The target was 2-phospho-L-lactate guanylyltransferase from Pseudomonadota.

Target sequence: MTVSAFVPIKKFSSSKERLSNVLDSIDRSKLAEQMAKHTIKTLFDSNICDSITIVTNDKDLRFINTVSYFTELPLNQALHEAIASKPDHDITLVMHADLPRINEKDLQKFKDSFTKTKISIISDLHKIGTNCLMYDSSLNFNLKFGEDSYALFIKEFESNELMHQEICLPSLQDDLDSEEDYFKLNQYING

Starting binder sequence: MSEESEEEEFREMFREMLREFREFVRDNPDFFGGGEEGREEVFLWFIAWFLLFLRRFEVRRRERQ

Here is the predicted structure of the unmutated complex.
Amino acid sequence: MTVSAFVPIKKFSSSKERLSNVLDSIDRSKLAEQMAKHTIKTLFDSNICDSITIVTNDKDLRFINTVSYFTELPLNQALHEAIASKPDHDITLVMHADLPRINEKDLQKFKDSFTKTKISIISDLHKIGTNCLMYDSSLNFNLKFGEDSYALFIKEFESNELMHQEICLPSLQDDLDSEEDYFKLNQYING
Amino acid sequence: MSEESEEEEFREMFREMLREFREFVRDNPDFFGGGEEGREEVFLWFIAWFLLFLRRFEVRRRERQ
């Protein structure tokens, strides 16, 4: 069975700050890029997938051992288009690139837990968002990444009578959206 | 929970985060070369691990309330 991975990555934006503070000394774009490199390298080294496609709105974004799919469509539509464009694959894996604690052992556990009869889903730490999704590529349902995606995916699966299972692997539930987390930290410090 | 008890939990979780971060640096030498670039990378990754620690501490606080 062939596993095709799709990793959505938006263009890394350069932040131009009007005000200086301690948080502004952190190169947030560089950290996000380093996390994406680490996530993708770890995913490749784990050998759980046969291909990795970067789904991105940045024409110039490249990672070693991947293929880039350029699109300016919104996230879920972009993923649907990229997945549909990939010839013959048995299993679809969607994974975000902001998983700083990702490791090969837990990726192998995630792969080993998969069955073609169930969609495997890994939430974020708060069980609000969705970090990983693995499913039989022949299944037909709408991708629900974005705000409150975990609950939206469960609702989508149930309304389509699709069996699913939540996989709990802390290293894959630890995501870091550097811009959102920096915003929250900044509000805490300055609020 | 008392303010002193919450502060102690924070310190314990922070010490654990530091231990794990040192192991991460040791286990990922490709990210942590020498010189100025290596120091910047250690700083950036420490910030990432610290932010993850704050989120986990906040989760545990909410679950106790």

All structures and effects on binding were computed, and none was measured.

## Mutant 1: F31L/W45F/V59A

In the starting design, which was the first baseline, loop residue Phe31 packed against target His38. On the binder's second helix, Trp45 lay against target Gln34, Met35, His38 and Pro100, and Val59 against target Leu125. Given F31L/W45F/V59A, the binder was predicted to bind the target worse, and the baseline stood. No reliable complex was obtained. Each mutation shrank a nonpolar side chain, but their effects could not be separated.

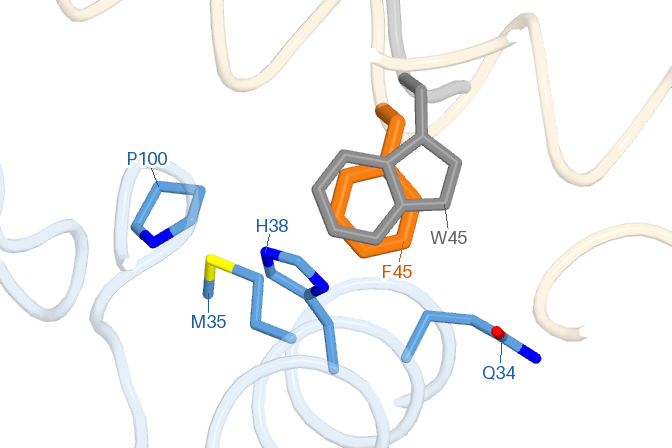
W45F with target Gln34, Met35, His38 and Pro100, showing the old side chain in gray, the new one in orange and target residues in blue. The close-ups each come from a single predicted structure, whose polar contacts are dashed; the text counts only contacts that most of the models share.

## Mutant 2: L44F

Leu44, on the binder's second helix, packed against target Ile26 and Lys30. Predicted binding after L44F was weaker, and the mutation was dropped. The mutant could not be placed on the target with confidence. A rigid aromatic ring may have fitted poorly in the space occupied by leucine.

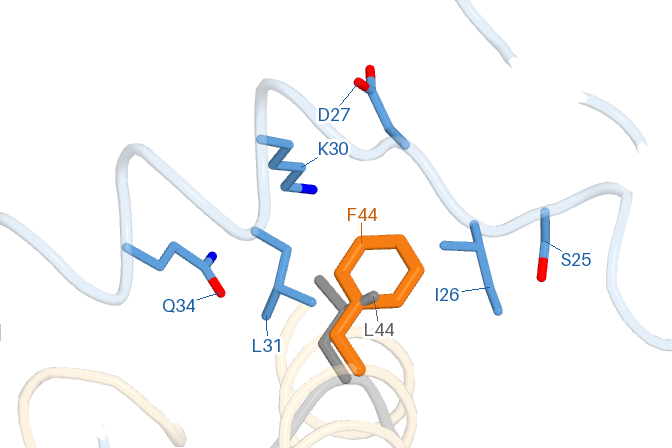
L44F with target Ser25, Ile26, Asp27, Lys30, Leu31 and Gln34.

## Mutant 3: L52I

Binder Leu52, further along the same helix, contacted target Pro100, Arg101 and Asp174. The computed consequence of L52I was strengthened binding, and this mutant became the baseline. Ile52 still packed against Pro100 and Asp174 but no longer against Arg101. Isoleucine branches closer to the backbone and may have suited the shape of these target loops, although the contacts alone did not explain the gain.

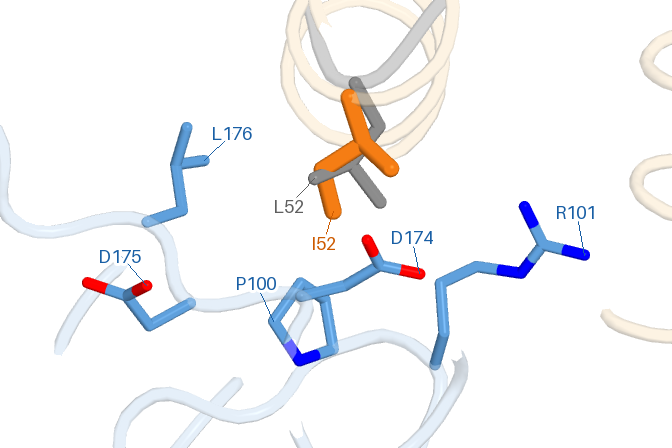
L52I with target Pro100, Arg101, Asp174, Asp175 and Leu176.

## Mutant 4: E7R

Glu7, on the binder's first helix, had no persistent contact with the target. Under E7R, the predicted affinity hardly moved, and the baseline was retained. Arg7 also stayed clear of the target, which probably explained why reversing the charge mattered so little.

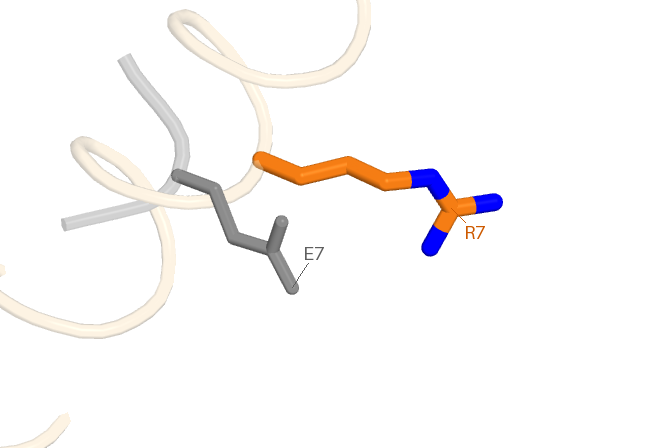
E7R, with no target residue near enough to be drawn.

## Mutant 5: R56G

Arg56, on the binder's second helix, formed a salt bridge with target Asp174 while lying near the like charge of target Arg101. With R56G, the binder was expected to bind far worse, and the mutation was discarded. Gly56 only grazed target Leu125. Losing the salt bridge apparently outweighed any relief of repulsion, and glycine may also have loosened the helix.

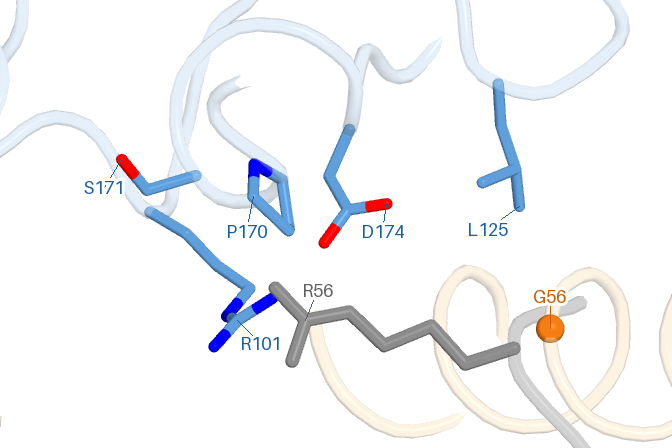
R56G with target Arg101, Leu125, Pro170, Ser171 and Asp174.

## Mutant 6: F43R/R55K/R56Y

On the binder's second helix, Phe43 brushed target Ser25 and Ile26, and Arg56 paired with target Asp174. Binder Arg55 packed against target Leu125, formed salt bridges with Asp175 and Asp181, and hydrogen-bonded to the Asp175 backbone. Modelled binding after F43R/R55K/R56Y was much weaker, so the baseline stood.

Arg43 made no lasting contact, and binder Leu44 lost its packing against target Ile26. Lys55 preserved the salt bridges and the backbone hydrogen bond. Tyr56 packed against Leu125 and Asp174 and hydrogen-bonded to the latter, but offered no positive charge. A cost from that missing charge would agree with R56G, though the changes around Ile26 could also have contributed.

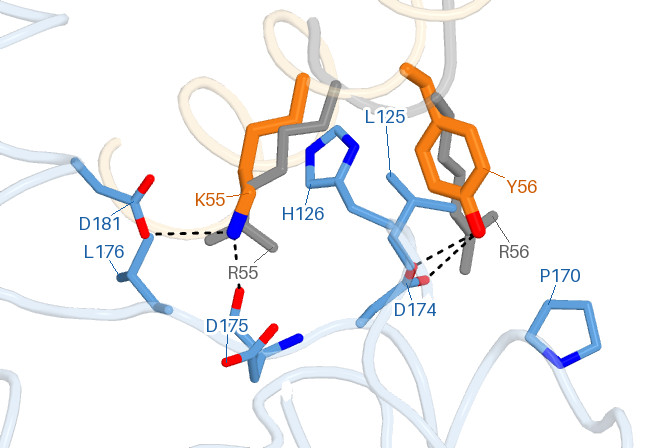
R55K and R56Y with target Leu125, His126, Pro170, Asp174, Asp175, Leu176 and Asp181.

## Mutant 7: F31K/F43M/R56M

In the baseline, Phe31 rested against target Lys37 and His38, Phe43 lightly touched target Ser25 and Ile26, and Arg56 paired with target Asp174. The predicted consequence of F31K/F43M/R56M was greatly weakened binding, and the mutant was rejected. It yielded no dependable binding arrangement. Methionine could not replace the salt bridge, and a lysine at binder position 31 may have been repelled by target Lys37, but neither effect was isolated.

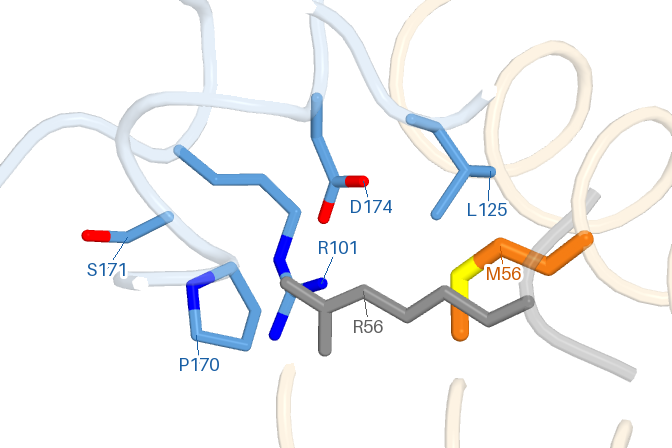
R56M with target Arg101, Leu125, Pro170, Ser171 and Asp174.

## Mutant 8: E20W/L51Y/I52H

Glu20, on the binder's first helix, formed a salt bridge with target Arg101. Binder Leu51 packed against target Leu176, Asp181, Tyr182 and Leu185, and binder Ile52 against target Pro100 and Asp174. Under E20W/L51Y/I52H, the computed affinity fell sharply, and the baseline was kept. The complex could not be modelled reliably. Removing a charge pair while putting polar rings into adjacent aliphatic positions plausibly disrupted the fit, with the share of each mutation unknown.

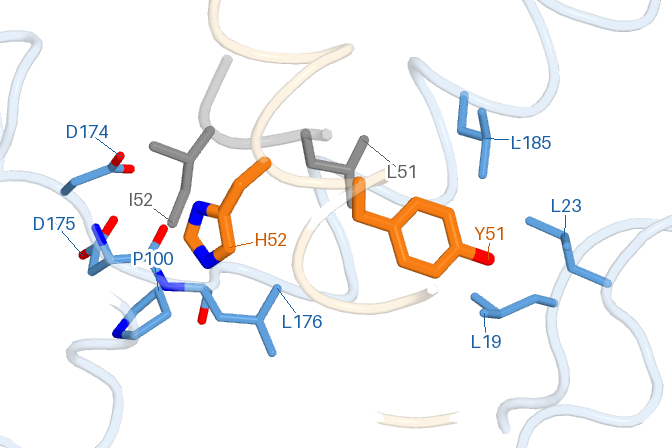
L51Y and I52H with target Leu19, Leu23, Pro100, Asp174, Asp175, Leu176 and Leu185.

## Mutant 9: W45N/L51N/R56V

These positions spanned much of the binder's second helix. Trp45 covered the target patch around Met35 and His38, Leu51 covered that around Leu176 and Leu185, and Arg56 paired with target Asp174. Given W45N/L51N/R56V, the binder was predicted to bind far worse, and none of the mutations was kept. Its position on the target was uncertain. Small, polar asparagines were probably poor substitutes for nonpolar packing, and valine removed the salt bridge at the same time.

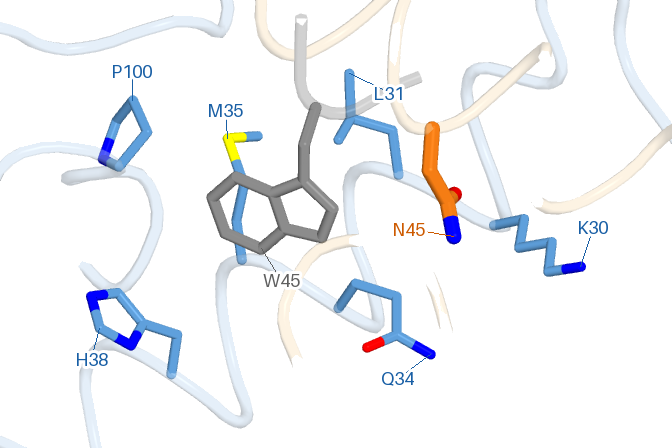
W45N, laid onto the earlier design's pose, with target Lys30, Leu31, Gln34, Met35, His38 and Pro100.

## Mutant 10: E37P/E41V/R55Y

Near the start of the binder's second helix, Glu37 grazed target Lys30, and Glu41 grazed Lys30 and Gln34. Binder Arg55 engaged target Leu125, Asp175 and Asp181. Predicted binding after E37P/E41V/R55Y was far weaker, leaving the baseline in place. No trustworthy complex emerged. Tyrosine could not form salt bridges with the aspartates, but the loss of acidic groups near Lys30, or strain from proline and valine in the helix, could also have been responsible.

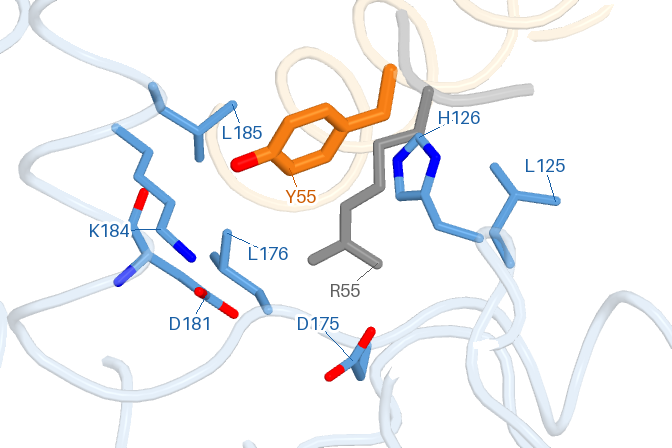
R55Y with target Leu125, His126, Asp175, Leu176, Asp181, Lys184 and Leu185.

## Mutant 11: R55K

Binder Arg55, which touched target Leu125, paired with Asp175 and Asp181 and hydrogen-bonded to the Asp175 backbone, was here changed alone. The modelled consequence of R55K was strengthened binding, and the mutation joined L52I in the baseline. Lys55 kept the backbone hydrogen bond and the salt bridge to Asp181, against which it also packed. The Leu125 contact and the Asp175 salt bridge were not seen in this model. The compact amine may have fitted this acidic site better than arginine's broad guanidinium group. The result suggested that the loss in mutant 6 came from the accompanying mutations.

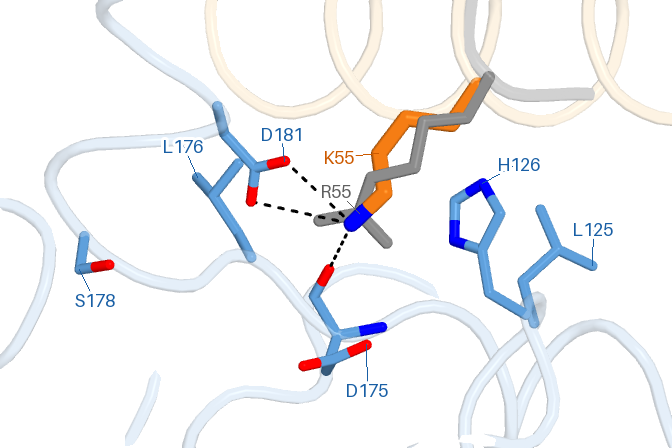
R55K with target Leu125, His126, Asp175, Leu176, Ser178 and Asp181.

## Mutant 12: M17E

Met17, on the binder's first helix, made no consistent contact with the target. Under M17E, the expected affinity moved downward, and the mutation was not adopted. Glu17 formed a salt bridge with target Arg101, and binder Trp49 gained a backbone hydrogen bond with the same residue. However, binder Glu20 lost its own bridge to Arg101, while binder Phe31 and Leu44 lost their packing against target Lys37 and Ile26, respectively. The new charge pair thus appeared to displace an existing one and disturb packing elsewhere.

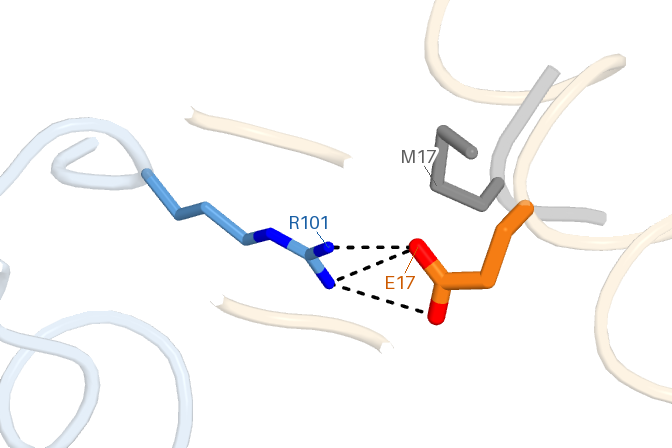
M17E with target Arg101.

## Mutant 13: E12R/F24M/W45F

On the binder's first helix, Glu12 had no stable target contact and Phe24 packed against target His38. Binder Trp45 contacted target Leu31, Gln34, Met35, His38 and Pro100, and hydrogen-bonded to Gln34. With E12R/F24M/W45F, the binder was predicted to bind better, and all three mutations entered the baseline.

Arg12 remained off the interface, and Met24 only skimmed His38. Phe45 retained the packing of tryptophan except at Leu31, and lacked its hydrogen bond. Elsewhere in the binder, Phe31 gained packing against target Lys41, Phe32 against His38 and Phe43 against Ile26, while Ala48 lost contact with target Leu31. Smaller side chains may have let neighbouring rings settle onto the target. No single mutation could be credited, particularly as W45F had also appeared in the weaker-predicted mutant 1, where Phe31 was replaced.

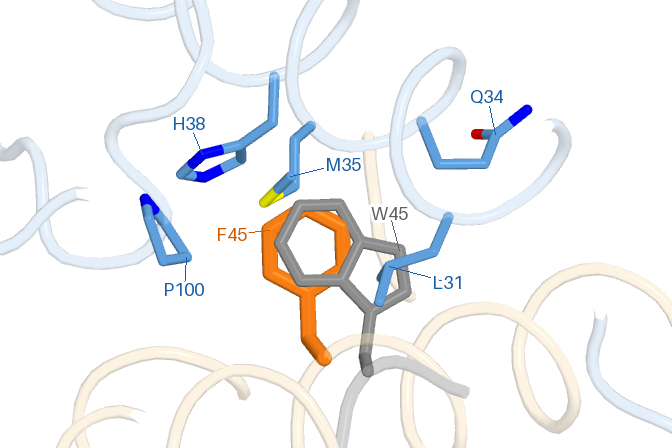
W45F with target Leu31, Gln34, Met35, His38 and Pro100.

## Mutant 14: L51V

Binder Leu51 packed against target Leu176, Tyr182 and Leu185. Computed binding after L51V was about the same, and leucine was retained. Val51 reached Leu176 and Leu185 but not Tyr182. Binder Ile47 gained contact with Leu185, binder Ile52 exchanged target Asp175 for Arg101, and binder Leu44 lost target Lys30. The patch seemed to tolerate a smaller aliphatic residue, perhaps because neighbours compensated.

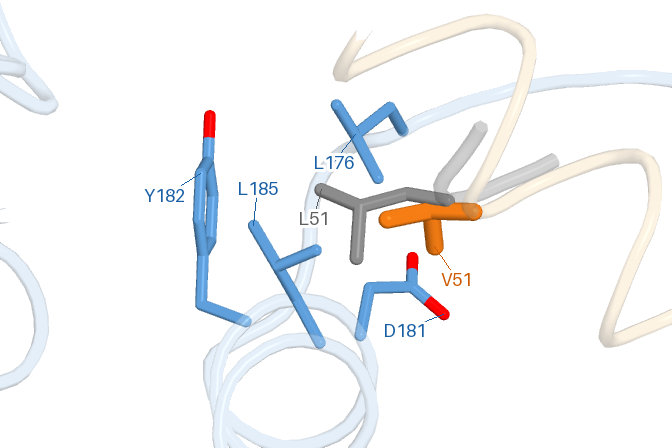
L51V with target Leu176, Asp181, Tyr182 and Leu185.

## Mutant 15: E9L

Glu9, on the binder's first helix, did not regularly touch the target. The predicted consequence of E9L was essentially preserved binding, and the baseline was unchanged. Leu9 likewise made no lasting contact, consistent with a position outside the interface. Binder Leu44 lost its packing against target Ile26, with no evident cost.

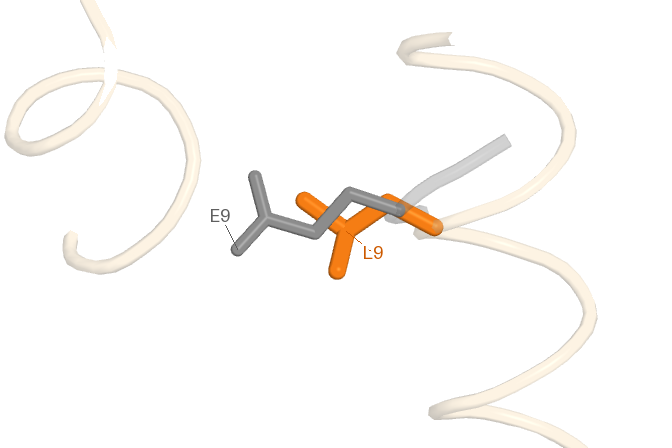
E9L, with no target residue close enough to be shown.

## Final design and target preferences

The best design was mutant 13, carrying E12R/F24M/W45F/L52I/R55K. It was predicted to bind far better than the starting design, and its interface was modelled with confidence.

Final sequence: MSEESEEEEFRRMFREMLREFREMVRDNPDFFGGGEEGREEVFLFFIAWFLIFLKRFEVRRRERQ

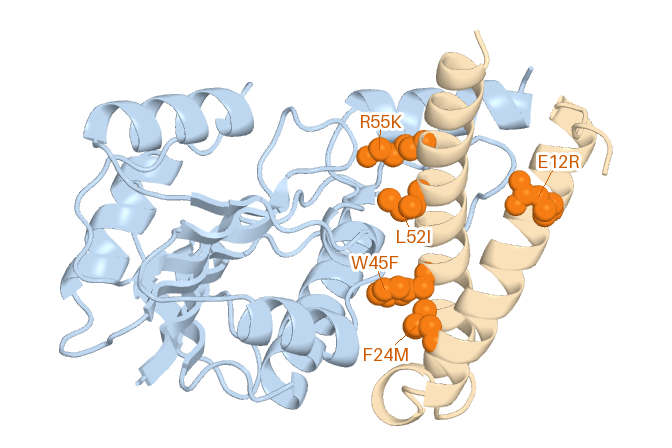
The whole final complex, with the target in pale blue, the binder in pale orange and side chains that differ from the start as orange spheres.

The predictions favored a second helix that combined closely fitted nonpolar residues with positive charges near its end. In the binder, this meant leucine at 44 against target Ile26, Lys30 and Gln34, and an aromatic ring at 45 against target Gln34, Met35, His38 and Pro100. Position 51 accepted leucine or valine beside target Leu176 and Leu185, and position 52 preferred isoleucine to leucine beside target Pro100. Lysine was favored at 55, facing target Asp175 and Asp181, and arginine at 56, facing Asp174. The final model also placed binder Phe31 and Phe32 around target His38, and paired binder Glu20 and Glu40 with target Arg101 and Lys30, although these residues were never tested individually.

The predictions argued against phenylalanine at binder position 44, a competing acid at 17 and loss of Arg56, every replacement of which occurred in a mutant predicted to bind far worse. Polar residues at 45, 51 or 52 and tyrosine at 55 were also disfavored, though only in combination with other mutations. The mutations tried at positions 7 and 9, away from the interface, made little predicted difference.